# Mutating a minibinder against a DUF4252 protein

The target is a DUF4252 domain-containing protein from Bacteroidota. Its site spans methionine-rich helices, strands bearing aromatic side chains, and neighbouring loops.

Target sequence: MKPIILSIYFLLATTAFTFGQGKTASQTKTMIDLYFSRYSDEPKYEVNTMGEAMVKRTNEMGMWAHPSIARIMKQVKVYKYLNFNSSAQHSEEIVSQIDKAVNKGNLYKEYFRWELNDRTSSVVYTRGKENIVTEVVYFTISAKKIHVSCYVGDNIDLESIRSLVSNK

Starting minibinder, 78 residues: MARSPEDMTYAEFKAEFDERQRALDEAHQRYREAGEEGLPPDLTLEDVDEMFGIARQAHEGLYDDYPLREYPGQEDDE

Folding the sequences together gives this model.
């Protein structure tokens, strides 16, 4: 099988604690799991997950090139991303559907939004309770690509979130 | 959002993005050239390729919207 499958399997040691709690692992859902699975038929649909042991190892080896990513990753247990291709018109429709889903639910709050035009934008959502953030979502669209990064942890501090958006 | 002249900021961030991307690619290549005996015993080259691939995607995702600020027609490069 392909290396992606093997790397998920090697992260099994970091997720071994979830085998005895299979229902708990399936109940830890990111925004990708909750709102983007409906787009699984889109061209170039790609989802990858980096579990807790691999995030820690990646941090130790200094593999995060961007300082804002390196900062937030020190507070992250699971990193998950999604890419897929979409036309500009379809991307606008997807953003509208995600905004509606977020507004209908009460899990995520919009932290930051930047828009150049109907073909390019970035939105950052946070999830958590009170002053504790447990998921940060960086959602970017461009004319032919949608990218979603989910940073999942126990307590992601505000400075890490500010750092991700400081250059927008 | 309140920013200084954003076009100038974009050019500065693009320069940093390119330099960091080069550094990431060079580090990745060094691990591949070193082979598995140069890795921690719990990692394979496939693991390293996956880790760098995911790190690359996280890095690119942070900058996906910046190229279009300078070149509004870039999506037409087909």
């Amino acid at each position: 099988m392909k290396p992606i499958i093997l790397s998920i399997y090697f992260l099994l040691a970091t997720t071994a604690f979830t085998f005895g709690q299979g229902k708990t692992a399936s109940q830890t859902k990111t925004m990708i799991d909750l709102y983007f699975s409906r787009y699984s038929d889109e061209p170039k649909y790609e989802v990858n997950t980096m579990g807790e042991a691999m995030v820690k190892r990646t941090n130790e080896m200094g593999m995060w090139a961007h300082p804002s990513i390196a900062r937030i990753m020190k507070q992250v247990k699971v990193y998950k991303y999604l890419n897929f291709n979409s036309s500009a018109q379809h991307s606008e429709e997807i953003v509208s559907q995600i905004d509606k889903a977020v507004n209908k639910g009460n899990l995520y709050k919009e932290y930051f939004r930047w828009e150049l035009n109907d073909r390019t934008s970035s939105v950052v959502y946070t999830r958590g309770k009170e002053n504790i953030v447990t998921e940060v979502v960086y959602f970017t669209i461009s004319a032919k690509k949608i990218h979603v990064s989910c940073y999942v942890g126990d307590n992601i501090d505000l400075e890490s979130i500010r750092s991700l958006v400081s250059n927008k | 959002m309140a920013r200084s002249p954003e076009d100038m900021t974009y050019a500065e961030f693009k320069a940093e993005f390119d330099e960091r991307q080069r550094a990431l690619d060079e580090a990745h290549q060094r691990y591949r050239e070193a082979g598995e005996e140069g890795l921690p015993p719990d990692l394979t080259l496939e693991d390293v390729d996956e880790m760098f691939g995911i790190a690359r995607q996280a890095h690119e995702g942070l900058y996906d919207d910046y190229p279009l600020r300078e070149y509004p027609g870039q999506e037409d490069d087909e």

All structures and outcomes here are computed, and none comes from a binding experiment. Each variant is compared with the parent sequence, the best design up to that point. Mutations always refer to the binder.

## p.Ala55Lys + p.Gly61Gln + p.Glu75Asp

Would these mutations tighten or loosen the predicted grip on the target?

Result: Loosen it greatly. In the parent sequence, binder Ala55 rests against target Trp64, Gly61 grazes the target's strands, and Glu75 pairs with target Arg119. The variant cannot be placed reliably. Enlarging two small residues may crowd the interface, though no mutation is isolated.

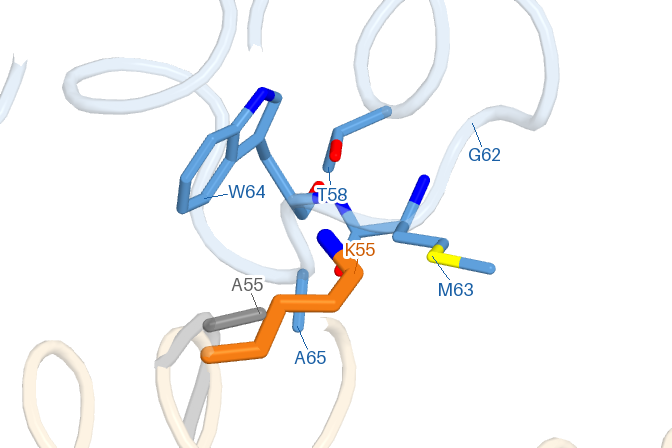
Position of p.Ala55Lys, with the old side chain gray, the new orange, and target residues including Met63 and Trp64 blue. The close-ups each come from a single predicted structure, whose polar contacts are dashed; some don't hold up in repeat predictions, and the text doesn't count them.

## p.Glu50Leu + p.Gly61Phe + p.Leu68Asn

Does this combination make the binder less effective in the prediction?

Result: Yes, less effective. Binder Leu50 reaches target Met54, and Phe61 lies against target Tyr138, Thr140 and His147. However, the binder shifts, position 68 leaves target Thr120, and Arg69 leaves target Trp114. The new packing may not repay those losses.

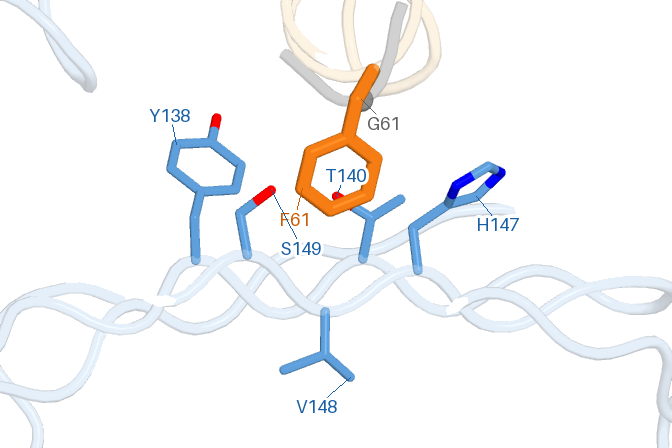
p.Gly61Phe with target Tyr138, Thr140 and His147.

## p.Asp42Glu + p.Met51Gln + p.Tyr66Gln

Would dropping this variant mean missing a better binder?

Result: No, drop it; predicted binding declines steeply. Binder Asp42 originally pairs with target Arg57, Met51 nestles among target Met50, Met54 and Met63, and Tyr66 meets target Asn167. No dependable complex emerges afterward. Polar glutamine in a greasy patch is one possible cause.

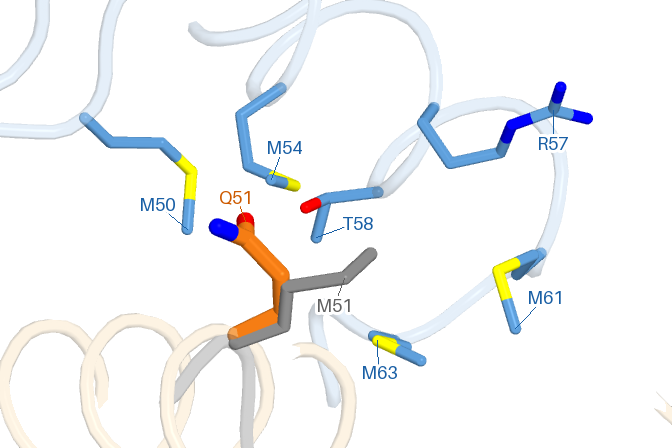
p.Met51Gln with target Met50, Met54 and Met63.

## p.Thr44Ile + p.Glu50Tyr + p.Tyr66Trp

Would this trio strengthen or weaken the modelled hold?

Result: Weaken it sharply, leaving the binder's placement uncertain. Of the original residues, only Tyr66 has a steady partner, target Asn167. Tryptophan may fit poorly there, but the three effects cannot be separated.

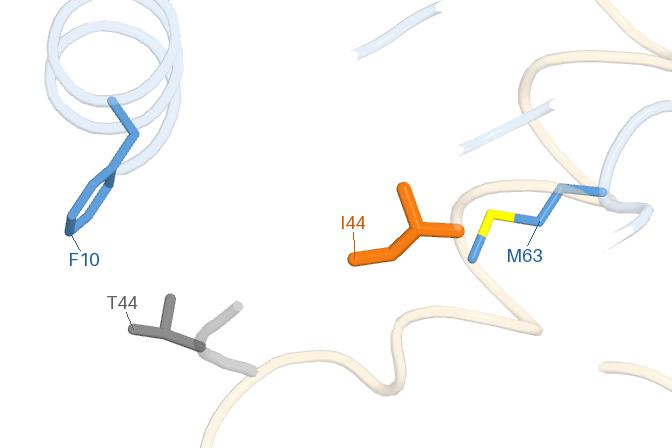
p.Thr44Ile with target Phe10 and Met63.

## p.Asp47Ile

Is p.Asp47Ile expected to make binding less effective?

Result: Yes, far less effective. Binder Asp47, in helix 2, has no consistent target contact, yet the isoleucine variant finds no convincing fit. The contacts do not explain this.

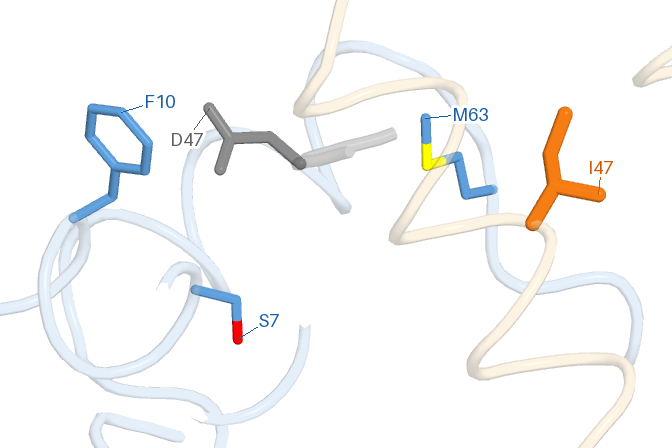
p.Asp47Ile with target Ser7, Phe10 and Met63.

## p.Met51Phe

If p.Met51Phe leaves the panel, is a better binder lost?

Result: No; computed binding falls drastically. Binder Met51, in helix 2, fits among target Met50, Met54, Arg57, Thr58 and Met63, whereas the variant has no reliable position. Flexible methionine probably adapts to this patch better than a rigid ring, so hydrophobicity alone seems insufficient.

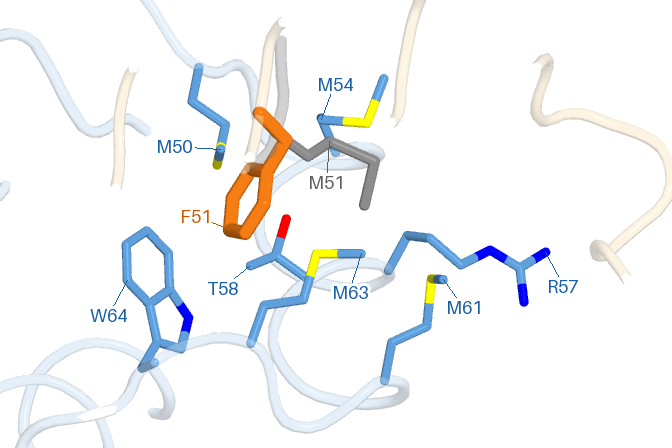
p.Met51Phe with target Met50, Met54, Thr58 and Met63.

## p.Tyr66Glu

Would p.Tyr66Glu tighten or loosen the computed grip?

Result: Loosen it greatly. Binder Tyr66, in helix 3, leans on target Asn167, while glutamate finds no lasting partner. The binder moves and loses packing against target Ala65, Trp114 and Thr120, suggesting that tyrosine's ring helps orient it.

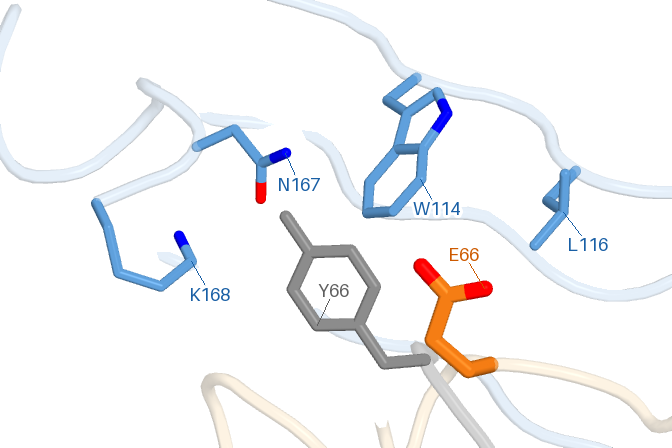
p.Tyr66Glu with target Trp114, Leu116, Asn167 and Lys168.

## p.Arg3Trp

Does p.Arg3Trp render the modelled binder less effective?

Result: No, more effective, and this becomes the parent sequence. Binder Arg3, in the N-terminal loop, has no steady partner. Trp3 packs against target His66 and forms a backbone hydrogen bond to target Asn167, while binder Ala2 reaches target Lys168. The broad ring may help settle the loop, outweighing lost contacts with target Pro67, Trp114 and Thr120.

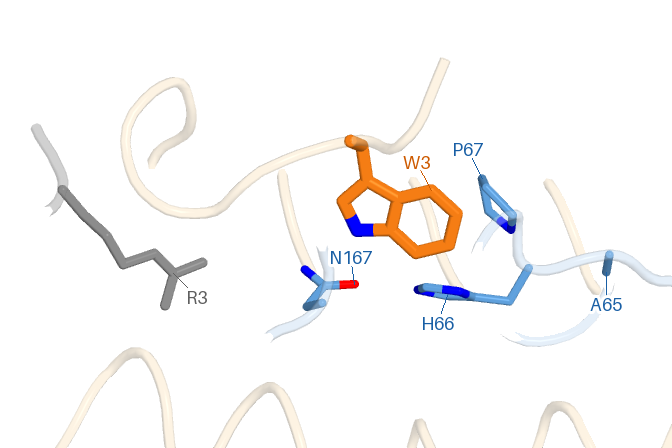
p.Arg3Trp with target His66 and Asn167.

## p.Ile54Phe

Would discarding p.Ile54Phe mean overlooking a better binder?

Result: Yes; it is predicted to bind better and is carried forward. In helix 2, binder Phe54 keeps isoleucine's contacts with target Asn48, Met50, Tyr79 and Tyr81, and adds target Thr49 and Met54. The ring plausibly fills this largely nonpolar patch more fully. The binder shifts, bringing its Tyr31 onto target Met63 and taking its Trp3 off target His66 and Asn167.

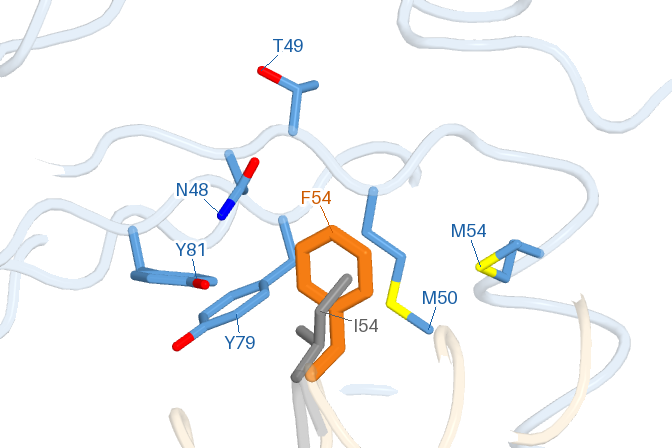
p.Ile54Phe with target Met50, Met54, Tyr79 and Tyr81.

## p.Ala2Pro + p.Gln21Met + p.Ala27Arg

Would these mutations firm up or slacken the predicted grip?

Result: Firm it up, and all three join the parent sequence. None of the original residues steadily touches the target. Now, with the binder repositioned, Pro2 meets target Trp114, and Arg27 in helix 1 donates hydrogen bonds to the backbone of target Met61 and Gly62. Binder Met21 stays unengaged. Either new interaction could help, but neither is tested alone.

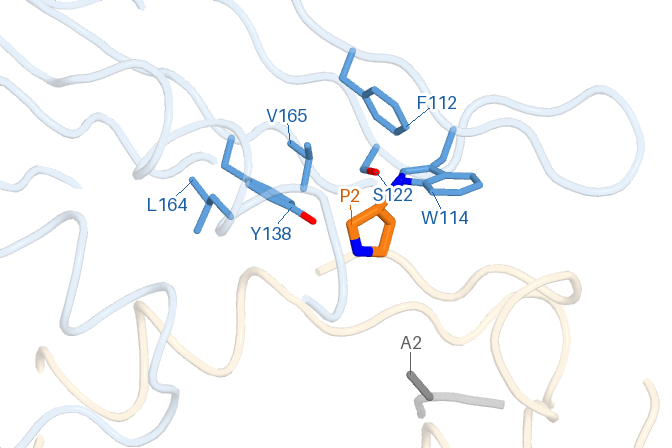
p.Ala2Pro with target Phe112, Trp114 and Tyr138.

## p.Trp3Arg + p.Ala55Val + p.Glu70Phe

Does this set reduce the binder's predicted effectiveness?

Result: Yes, severely. In the parent sequence, binder Trp3 touches target Leu116, Ala55 touches target Trp64, and Glu70 hydrogen-bonds to target Asn117. The variant yields no trustworthy arrangement. Phenylalanine's side chain cannot make that bond, although any of the mutations could contribute.

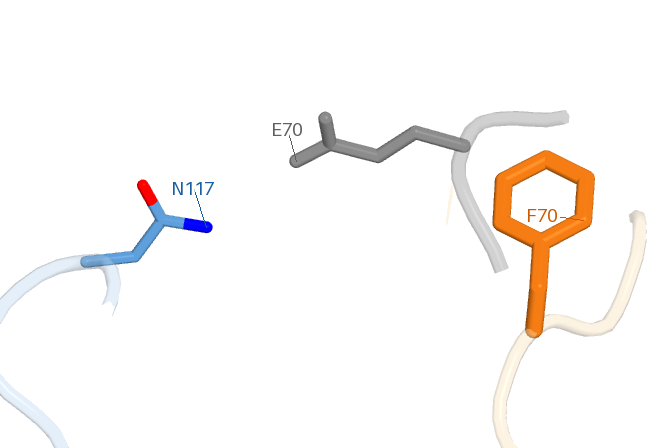
p.Glu70Phe with target Asn117.

## p.Ala55Val

Would setting aside this single mutation sacrifice a better binder?

Result: No; modelled binding declines, though less than with the preceding trio. Binder Val55 keeps alanine's contact with target Trp64 and adds target Met63, but the binder shifts and its N-terminus loses target Trp114 and Tyr138. The branched side chain may be too bulky for this close approach.

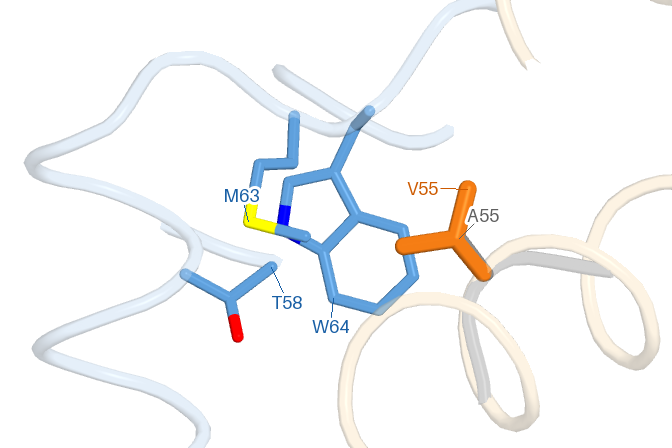
p.Ala55Val with target Thr58, Met63 and Trp64.

## p.Tyr31Arg

Would p.Tyr31Arg tighten or loosen the expected hold?

Result: Loosen it considerably. Binder Tyr31, in helix 1, lies against target Met61 and Met63; with arginine, no clear binding mode appears. These methionines probably suit an aromatic face better than a charged group.

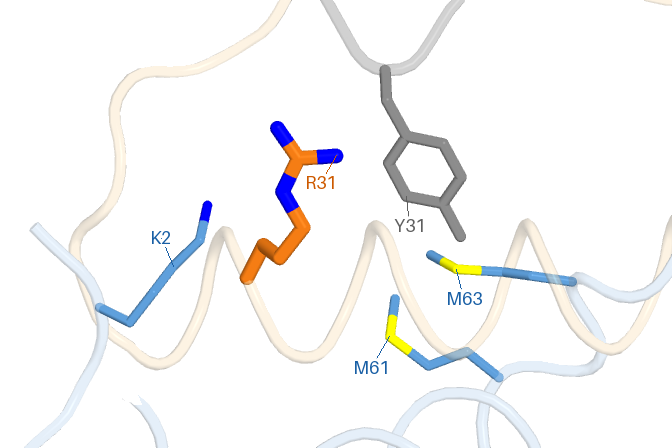
p.Tyr31Arg with target Lys2, Met61 and Met63.

## p.Phe54Ile

Does p.Phe54Ile make computed binding less effective?

Result: Yes, less effective. Binder Ile54 gives up target Thr49 and Met54, and the N-terminus slips off target Trp114 and Tyr138. New contacts from binder Met51 and His59 apparently do not compensate, supporting the ring's value in a second background.

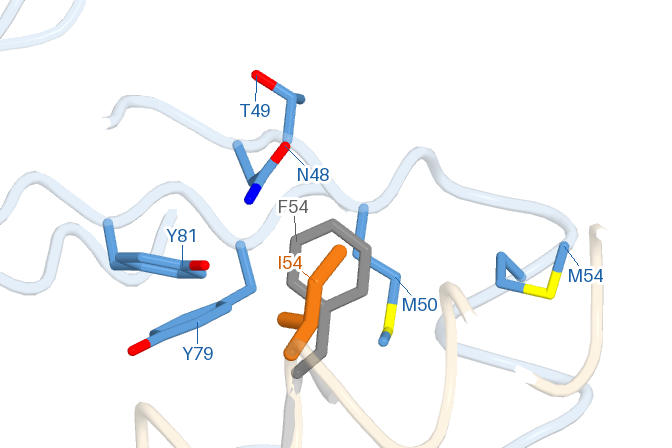
p.Phe54Ile with target Thr49, Met54, Tyr79 and Tyr81.

## p.Asp77Glu

Would omitting p.Asp77Glu mean missing a better binder?

Result: No, predicted binding is about the same, and the parent sequence stays. Neither acid in the binder's tail steadily engages the target, which may explain the tolerance, although binder Ser4 loses target Trp114.

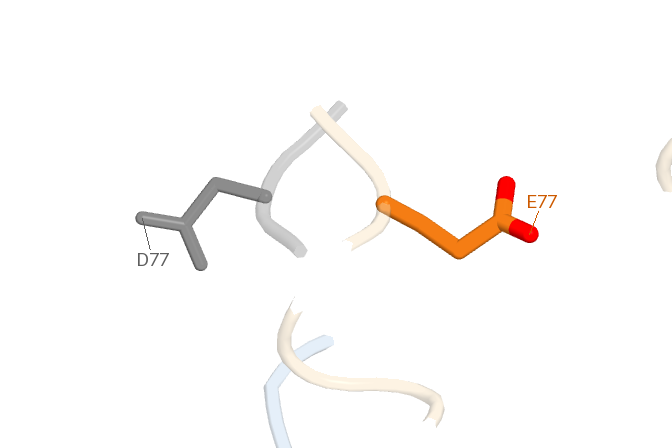
p.Asp77Glu, with no target residue close enough to draw.

## p.Asp47Glu + p.Gly61His + p.Tyr66Ile

Would this combination strengthen or weaken the predicted grip?

Result: Weaken it greatly. Beforehand, binder Asp47 brushes target Met54, the Gly61 backbone hydrogen-bonds to target Thr140, and Tyr66 rests on target Arg119 and Ser121. Afterward, the complex is poorly defined. Crowding at position 61 or losing the ring at 66 could be responsible, as could the mutation at 47.

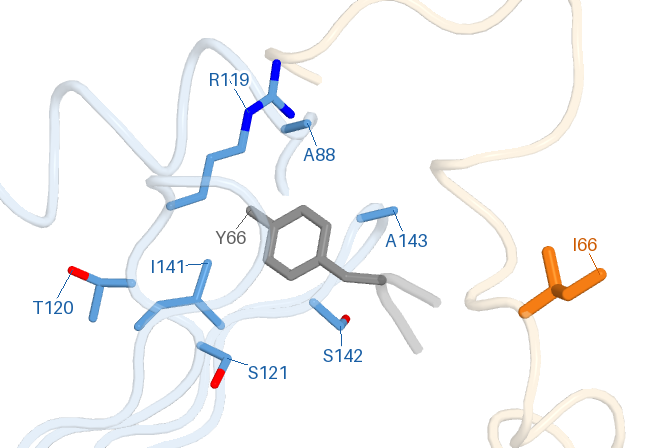
p.Tyr66Ile with target Arg119, Thr120 and Ser121.

## The resulting design

The best design carries p.Ala2Pro + p.Arg3Trp + p.Gln21Met + p.Ala27Arg + p.Ile54Phe and is predicted to bind far better than the starting minibinder.

Final sequence: MPWSPEDMTYAEFKAEFDERMRALDERHQRYREAGEEGLPPDLTLEDVDEMFGFARQAHEGLYDDYPLREYPGQEDDE

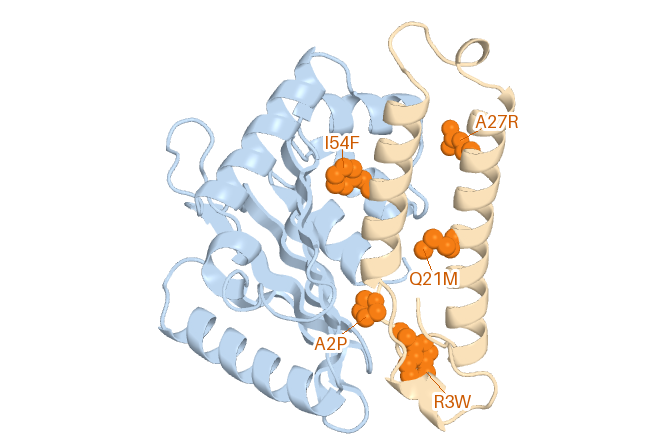
The final complex, with the target pale blue, the binder pale orange, and side chains that differ from the start as orange spheres.

## What this target wants from a binder

The predictions favor a closely fitted, nonpolar face on binder helix 2: flexible methionine at 51 beside the target's methionines, phenylalanine at 54 against target Tyr79 and Tyr81, and small alanine at 55 against target Trp64. Around it, they favor tyrosine at binder positions 31 and 66, and tryptophan at 3, although its partner varies.

Binder Pro2 against target Trp114 and Arg27 against the target backbone are supported only jointly, together with Met21. Glycine at 61 looks worth keeping, but its replacements all come with other mutations.

The predictions argue against extra bulk at binder position 55, a rigid ring at 51, arginine at 31 and glutamate at 66. They also disfavor isoleucine in place of Asp47, a reminder that a residue with little target contact is not necessarily free to change.